Biochemist: The target is a DUF503 domain-containing protein: MALGYVGVLTVRLEMPWVSNLKEKRALVRPVVERLKVRFPLTVARLDGLDAHDWEVIGVATISNDYQWVEETLKMAADYIAAEGPYRVAEESVEITVLGDGEELDEDDEE

The starting binder is a nanobody, numbered sequentially: DVQLQASGGGSVQAGGSLRLSCVASQNIDDFFGMGWYRQVPGSQRERVALIMDDVTKYAGSVEGRFTISRDNAKNSIYLQMNNLKPEDSAVYYCRAYSWGSYWGQGTQVTVSS

In silico complex, binder last:
């Protein structure tokens, strides 16, 4: 029986027309700050912090409801993709089961 | 506690339209998103439409035919369903997203050939 689920979304953003860090931060910060304020998520800048034309953003959440975790991360991905002038080059979702759980080949919707 | 009241379901011939409504018991600005789901017997609920601020997203099977909208003054979201097909027949649920998940009671939509 699972205690819960931790979901992590990673998204690679690319902005090849950007030529300095100040300009990149001006593109990325509004989306990151909006996610932090509006969504039940933790958001972190993971990679590319010193690059001027790309960055990897991580988004994480936790719940006892697998479907809620999955859908919340999908909503975050959709929001990131829709809100900025950058390009979303890559995205991945990983969901980790917490606690002593069994395989989901049973009819258990918890 | 948050309550969501869905309405507007019914029977319609293929090609027809219906408009579903979902009224929340609190200010819908408190949610980071709201959406519509549907379920046929024996299947899991599937997301049909989603609205987050100015961002909307639709299932591929309904894109171009369905429109989600929101009216903050009435604490409501809507689903305008045009050009309905028999495969759209289902129980439709509204959902609100925050730190928890809140569901409305379903409203039946039946589309006959």
């Amino acid at each position: 029986m699972a205690l819960g689920y931790v979901g992590v979304l990673t998204v690679r953003l690319e902005m090849p027309w950007v030529s300095n860090l100040k300009e990149k931060r001006a593109l990325v910060r509004p989306v990151v700050e909006r996610l932090k304020v509006r969504f039940p998520l933790t958001v972190a800048r993971l990679d590319g912090l010193d690059a001027h034309d790309w960055e990897v953003i991580g988004v994480a959440t936790i719940s006892n409801d697998y479907q809620w975790v999955e859908e919340t991360l999908k909503m975050a991905a959709d929001y990131i993709a829709a809100e900025g002038p950058y390009r979303v080059a890559e995205e991945s979702v990983e969901i980790t089961v917490l606690g002593d759980g069994e395989e989901l080949d049973e009819d258990d919707e918890e | 506690d948050v309550q969501l009241q869905a309405s507007g379901g019914g029977s319609v011939q293929a090609g027809g339209s219906l408009r579903l409504s979902c009224v929340a018991s609190q200010n819908i600005d408190d949610f980071f998103g709201m959406g519509w789901y549907r379920q046929v017997p024996g299947s899991q609920r599937e997301r049909v439409a989603l609205i987050m601020d100015d961002v909307t997203k639709y299932a591929g099977s309904v894109e171009g035919r369905f429109t989600i909208s929101r009216d903050n003054a009435k604490n409501s979201i809507y689903l305008q369903m045009n050009n309905l097909k028999p495969e759209d027949s289902a129980v439709y649920y509204c959902r609100a997203y925050s730190w928890g998940s809140y569901w409305g009671q379903g409203t039946q939509v039946t589309v006959s050939s």

Structural biologist: All structures and binding effects here are computed, and none has been checked by experiment.

Biochemist: Does the binder gain or lose affinity with p.Gly33Tyr in its CDR1 loop and p.Tyr97Glu in CDR3?

Structural biologist: The starting design has no reliable placement on the target, so its contacts are unknown. This mutant is predicted to lose affinity. It cannot be placed either, leaving the cause open.

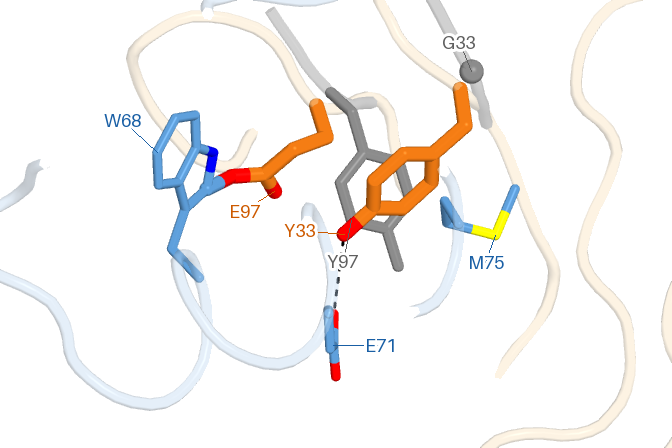
Changes p.Gly33Tyr and p.Tyr97Glu, with old side chains gray, new ones orange, and target Trp68, Glu71 and Met75 blue. The close-ups each come from a single predicted structure, whose polar contacts are dashed; the text counts only contacts that most of the models share.

Biochemist: Is p.Phe32Ile in CDR1, together with p.Tyr97Met, an improvement?

Structural biologist: No, predicted binding is about the same. Two aromatic rings give way to other hydrophobic groups without producing a trustworthy pose. The starting design remains the current lead.

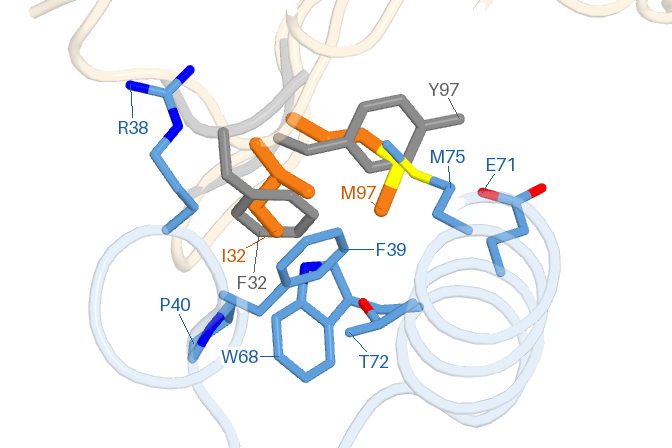
Changes p.Phe32Ile and p.Tyr97Met, with target Phe39, Trp68, Glu71 and Met75.

Biochemist: How do p.Phe32Glu and, in CDR2, p.Val55Thr affect the favorability of binding?

Structural biologist: It goes down in the prediction. Both positions become more polar, but with the pose uncertain, I cannot tie the loss to either.

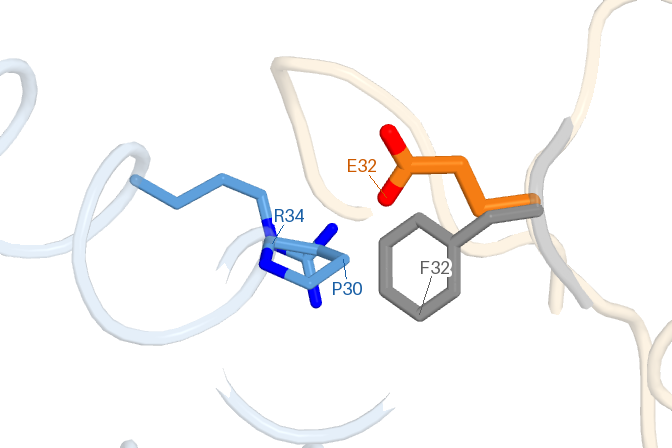
Change p.Phe32Glu with target Pro30 and Arg34, the old binder overlaid on the new pose.

Biochemist: What does p.Trp99Phe, in CDR3, do to affinity?

Structural biologist: It lowers predicted affinity. The smaller aromatic leaves the binding mode unresolved, so no contact explains the drop.

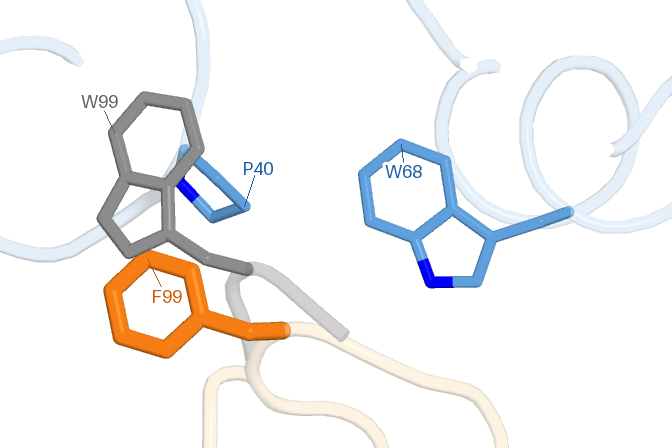
Change p.Trp99Phe, with target Pro40 and Trp68.

Biochemist: Does pairing p.Phe32Leu with p.Tyr97Ile enhance binding?

Structural biologist: No, it reduces modeled binding. Branched aliphatic side chains replace both rings, and there is no dependable interface to interpret.

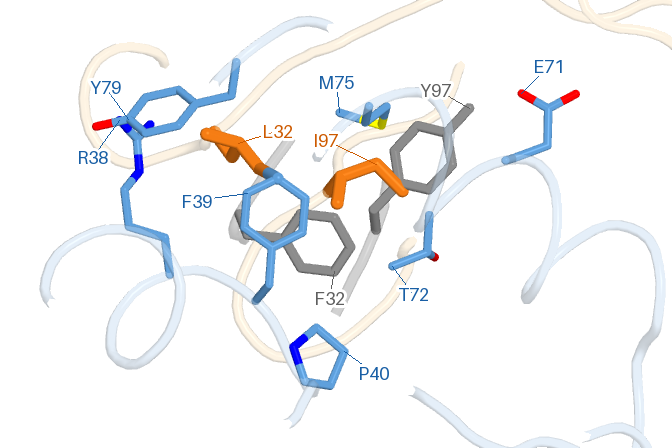
Changes p.Phe32Leu and p.Tyr97Ile, with target Phe39, Pro40, Glu71 and Met75.

Biochemist: Does the mutant with p.Gly33Asp and p.Tyr97Thr hold less affinity than the current lead, or more?

Structural biologist: It is expected to hold less. It adds a charge to CDR1 and removes a ring from CDR3, but where either sits against the target is unclear.

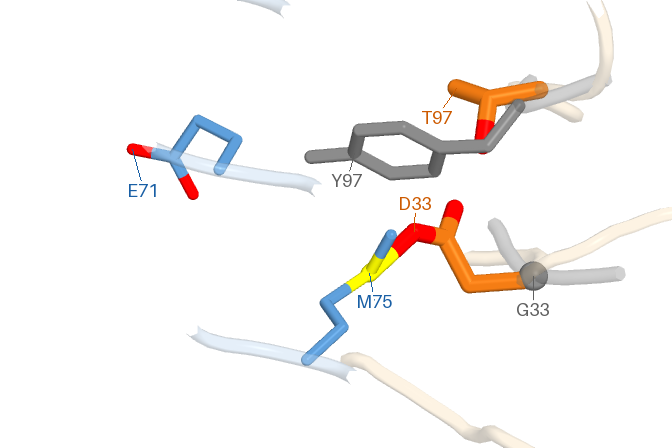
Changes p.Gly33Asp and p.Tyr97Thr, with target Glu71 and Met75.

Biochemist: Is affinity gained or lost with p.Ser101Pro in CDR3?

Structural biologist: The prediction is a loss. Proline restricts the backbone and might distort the loop, though that is conjecture without a settled pose.

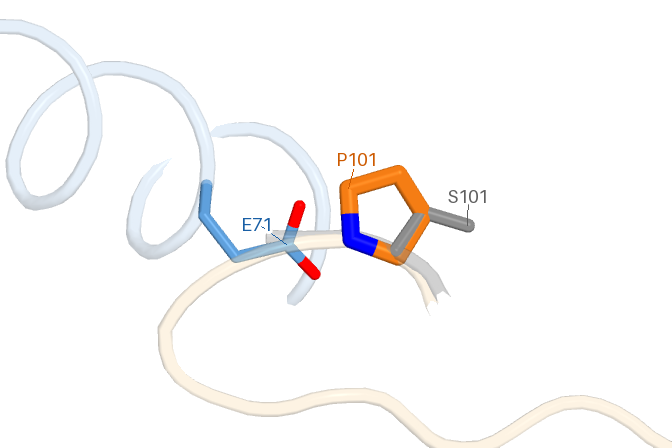
Change p.Ser101Pro with target Glu71, the old binder overlaid on the new pose.

Biochemist: Does p.Asp53Asn, in CDR2, improve binding?

Structural biologist: No, it is a predicted regression. Asparagine keeps roughly the same size but drops the negative charge, suggesting that the charge helps, although the pose remains uncertain.

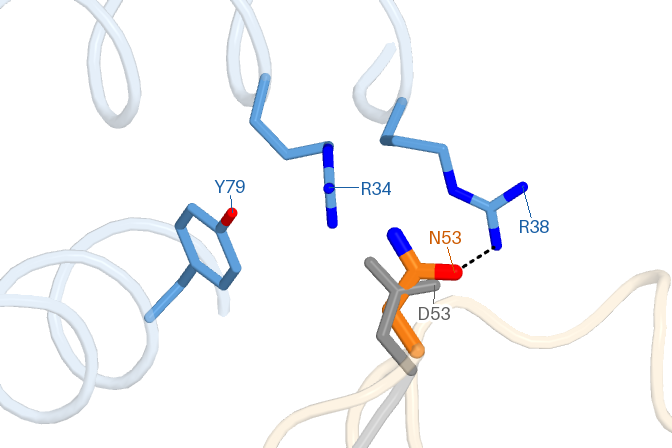
Change p.Asp53Asn, with target Arg34, Arg38 and Tyr79.

Biochemist: How does the favorability of binding respond to p.Asp54Glu in CDR2 plus p.Trp99Ile?

Structural biologist: It goes up sharply in the prediction, and a well-defined pose appears. Binder Ile99 makes a backbone hydrogen bond with target Trp68, while binder Glu54 has no consistent partner. Perhaps isoleucine lets CDR3 settle where tryptophan and phenylalanine do not, but neither change is tested alone, so neither gets the credit. Both carry forward in the current lead.

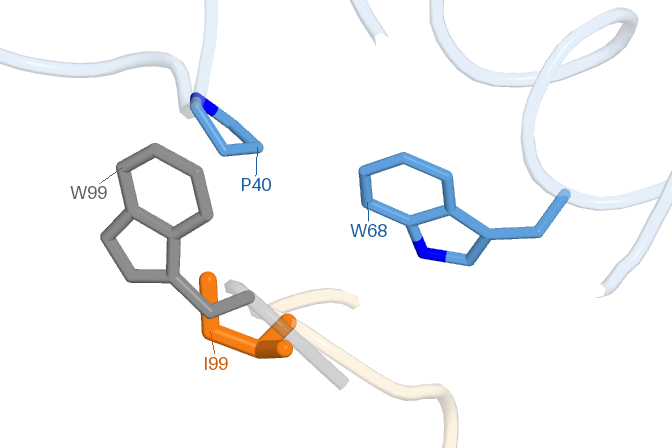
Change p.Trp99Ile, with target Pro40 and Trp68.

Biochemist: What do p.Phe32Pro and p.Asp53Tyr do to this lead's affinity?

Structural biologist: Binder Phe32 nestles among target Phe39, Pro40, Trp68, Thr72 and Met75. Binder Asp53 forms salt bridges with target Arg34 and Arg38, and both leans on and hydrogen-bonds to target Tyr79. Replacing them lowers predicted affinity greatly. The pose becomes unreliable, plausibly because a hydrophobic anchor and the charge pairing vanish together.

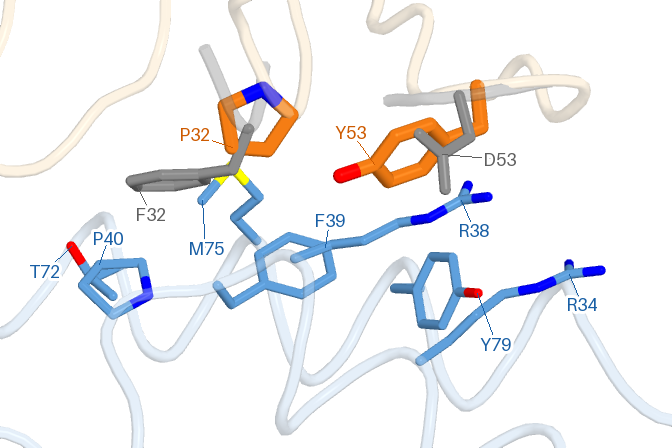
Changes p.Phe32Pro and p.Asp53Tyr, with target Arg34, Arg38, Phe39, Met75 and Tyr79.

Biochemist: Is binding enhanced by p.Phe32Leu with p.Gly100Asp in CDR3?

Structural biologist: Binder Phe32 occupies that largely nonpolar patch, while binder Gly100 only grazes target Trp68. Modeled binding is much reduced, and no clear pose survives. Leucine may cover the patch poorly, or the new charge may be unwelcome; I cannot separate the two.

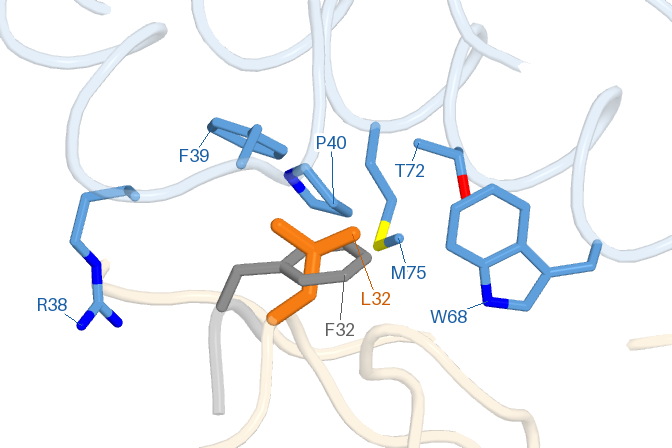
Change p.Phe32Leu, with target Phe39, Pro40, Trp68, Thr72 and Met75.

Biochemist: With p.Phe31Asn in CDR1 and p.Asp53Gly, does the binder hold less affinity or more?

Structural biologist: Binder Phe31 has a backbone hydrogen bond with target Arg38, which also pairs with binder Asp53. The mutant is predicted to hold far less, and its placement becomes doubtful. Glycine cannot form salt bridges, a likely cost, though losing the ring at position 31 may contribute.

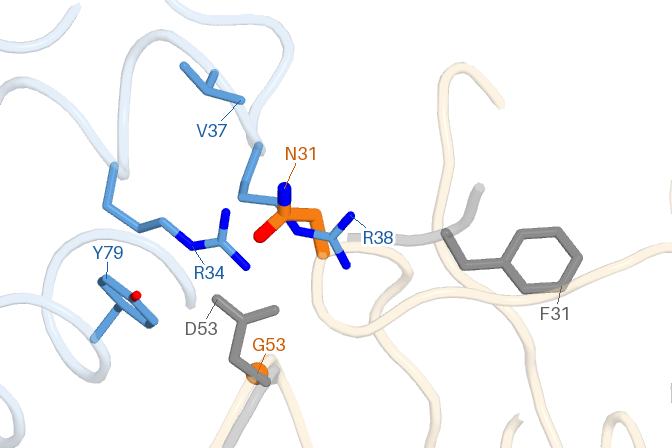
Changes p.Phe31Asn and p.Asp53Gly, overlaid on the earlier pose, with target Arg34, Val37, Arg38 and Tyr79.

Biochemist: Does the CDR2 mutant p.Met52Lys gain or lose affinity?

Structural biologist: Binder Met52 lies against target Phe39, Met75, Asp78 and Tyr79. The mutant loses a great deal of computed affinity and has no convincing pose. Even with an aspartate nearby, these mostly hydrophobic surroundings probably accommodate a charge badly.

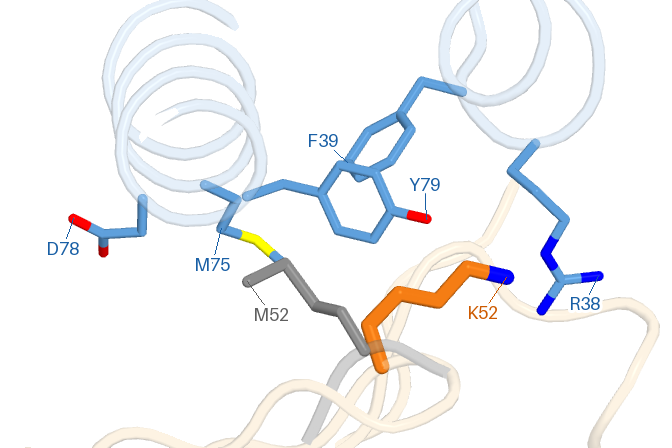
Change p.Met52Lys, overlaid on the earlier pose, with target Phe39, Met75, Asp78 and Tyr79.

Biochemist: Is p.Gly100Gln an improvement?

Structural biologist: Binder Gly100 makes only glancing contact with target Trp68. Yes, predicted binding improves, and the change joins the current lead. Glutamine touches that tryptophan just as lightly, so the contacts do not explain the gain. An effect on loop flexibility is possible.

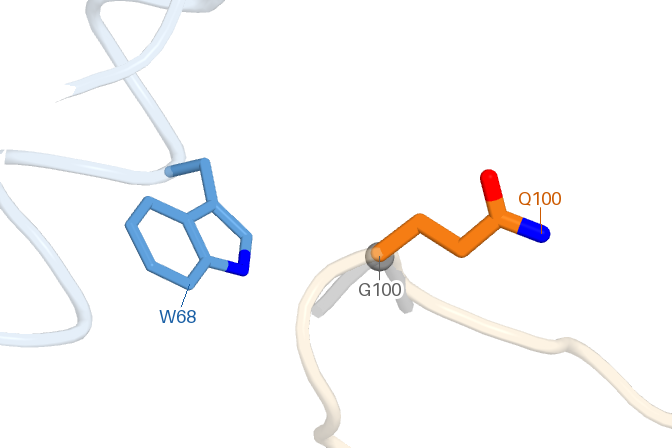
Change p.Gly100Gln, with target Trp68.

Biochemist: How does p.Gly33Ala affect the favorability of binding?

Structural biologist: Binder Gly33 just brushes target Met75. Computed favorability goes up, so this change also enters the current lead. Alanine's contact is still marginal; its methyl group may instead steady the backbone beside binder Phe32. The earlier tyrosine and aspartate may be too large or polar, but those mutants also alter position 97.

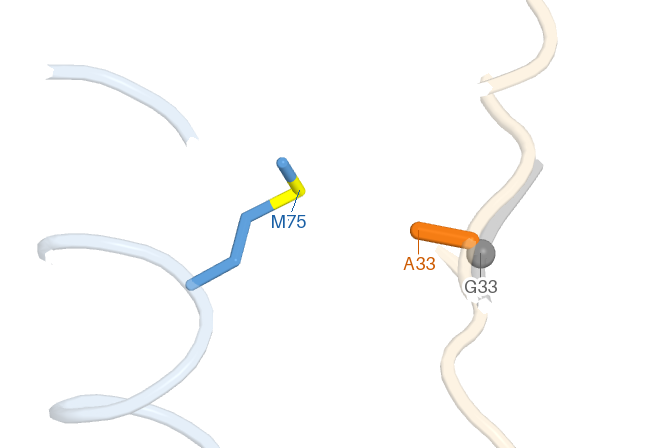
Change p.Gly33Ala, with target Met75.

Biochemist: What does p.Met52Asn do to affinity?

Structural biologist: In the current lead, Met52 rests on target Phe39, Met75 and Tyr79. The change lowers predicted affinity steeply and leaves the pose undefined. Since neutral asparagine and charged lysine both fare badly, the site appears to need hydrophobic bulk.

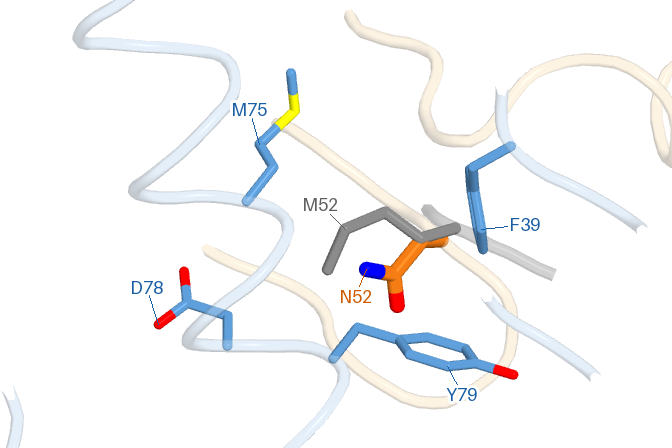
Change p.Met52Asn, with target Phe39, Met75, Asp78 and Tyr79.

Biochemist: Does p.Tyr97His enhance binding?

Structural biologist: Binder Tyr97 sits against target Glu71 and Met75. Predicted binding is essentially unaltered, so the current lead keeps tyrosine. Histidine retains only the Met75 contact, and binder Phe32 slips off target Trp68. A smaller ring seems sufficient here.

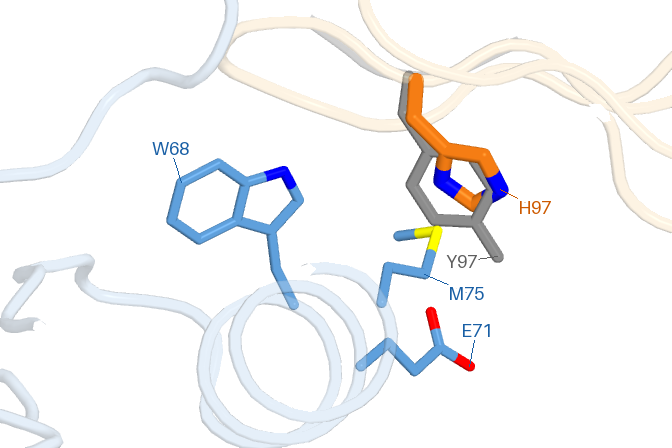
Change p.Tyr97His, with target Trp68, Glu71 and Met75.

Biochemist: Does p.Phe32His leave less affinity than the current lead has, or more?

Structural biologist: Binder Phe32 spans target loop residues Phe39 and Pro40 and helical residues Trp68, Thr72 and Met75. The mutant is predicted to retain less. Histidine keeps Phe39, Pro40 and Trp68 but loses Thr72 and Met75, although binder Ala33 now presses on Met75. The smaller, more polar ring probably fills the patch incompletely.

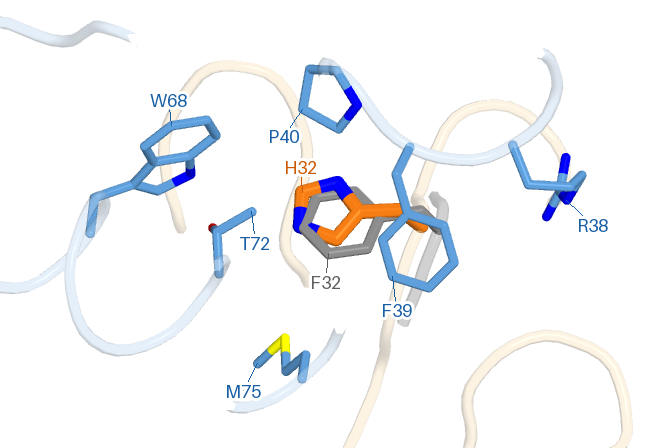
Change p.Phe32His, with target Phe39, Pro40, Trp68, Thr72 and Met75.

Biochemist: Does p.Tyr97Lys bring a gain or a loss of affinity?

Structural biologist: It replaces the ring lying on target Glu71 and Met75, and the predicted loss is large. Yet lysine forms a salt bridge with target Glu71, hydrogen-bonds to Thr72 and lies along Trp68, Thr72 and Met75. Binder Ile99 also regains a backbone hydrogen bond with target Trp68.

Meanwhile, binder Phe32 loses target Trp68 and Met75. Since p.Tyr97His tolerates losing the first of those contacts, the second may matter more. Stripping water from lysine's charge could also outweigh its new bonds.

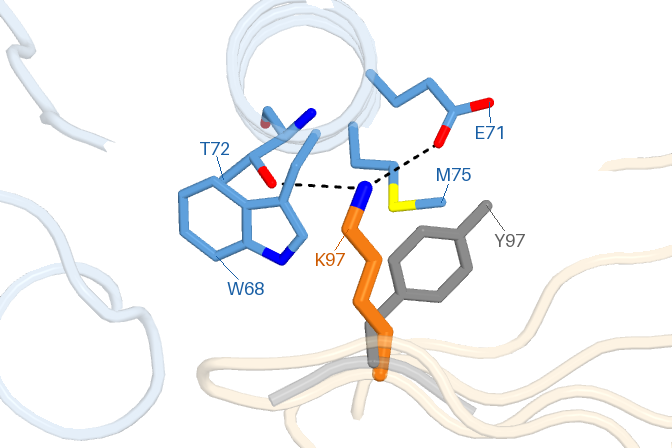
Change p.Tyr97Lys, with target Trp68, Glu71, Thr72 and Met75.

Biochemist: Which design is best overall?

Structural biologist: The one carrying p.Gly33Ala, p.Asp54Glu, p.Trp99Ile and p.Gly100Gln, which is predicted to bind far better than the start: DVQLQASGGGSVQAGGSLRLSCVASQNIDDFFAMGWYRQVPGSQRERVALIMDEVTKYAGSVEGRFTISRDNAKNSIYLQMNNLKPEDSAVYYCRAYSIQSYWGQGTQVTVSS

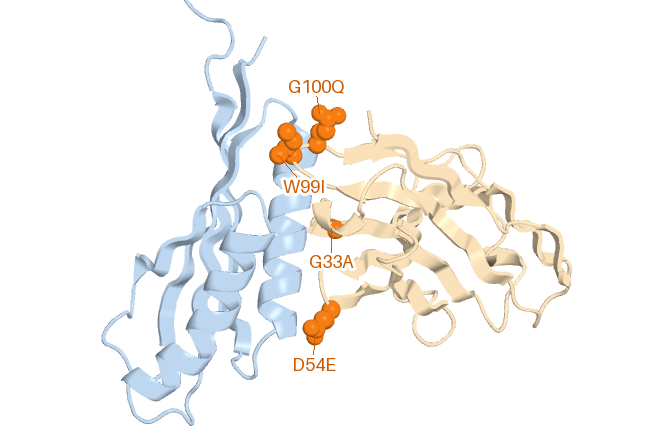
The final complex, with the target pale blue, the binder pale orange and side chains that differ from the start as orange spheres.

Biochemist: What does this target want from a binder?

Structural biologist: The predictions favor a hydrophobic center bordered by complementary charges. At the center, binder Phe32 and Met52 cover the patch around target Phe39 and Met75. Binder Leu50 and a ring at 97, tyrosine or histidine, also meet Met75, while binder Val55 reaches target Tyr79, Ala82 and Glu83.

Around that, they favor an acidic residue at binder position 53, facing target Arg34 and Arg38. Binder Arg95 pairs with target Glu71, and binder Lys57 with target Asp78 despite the target's nearby Lys74, though no mutant probes these pairs. Backbone hydrogen bonds link binder Asp29 and Phe31 to target Arg38, and binder Ser98 to target Trp68.

Within the binder's loops, the predictions prefer Ala33, Gln100 and the combination of Glu54 with Ile99, although these side chains touch the target little. They argue against polar residues at 52, shrinking the ring at 32, removing the charge at 53, and lysine at 97, whose new contacts come with poorer central packing.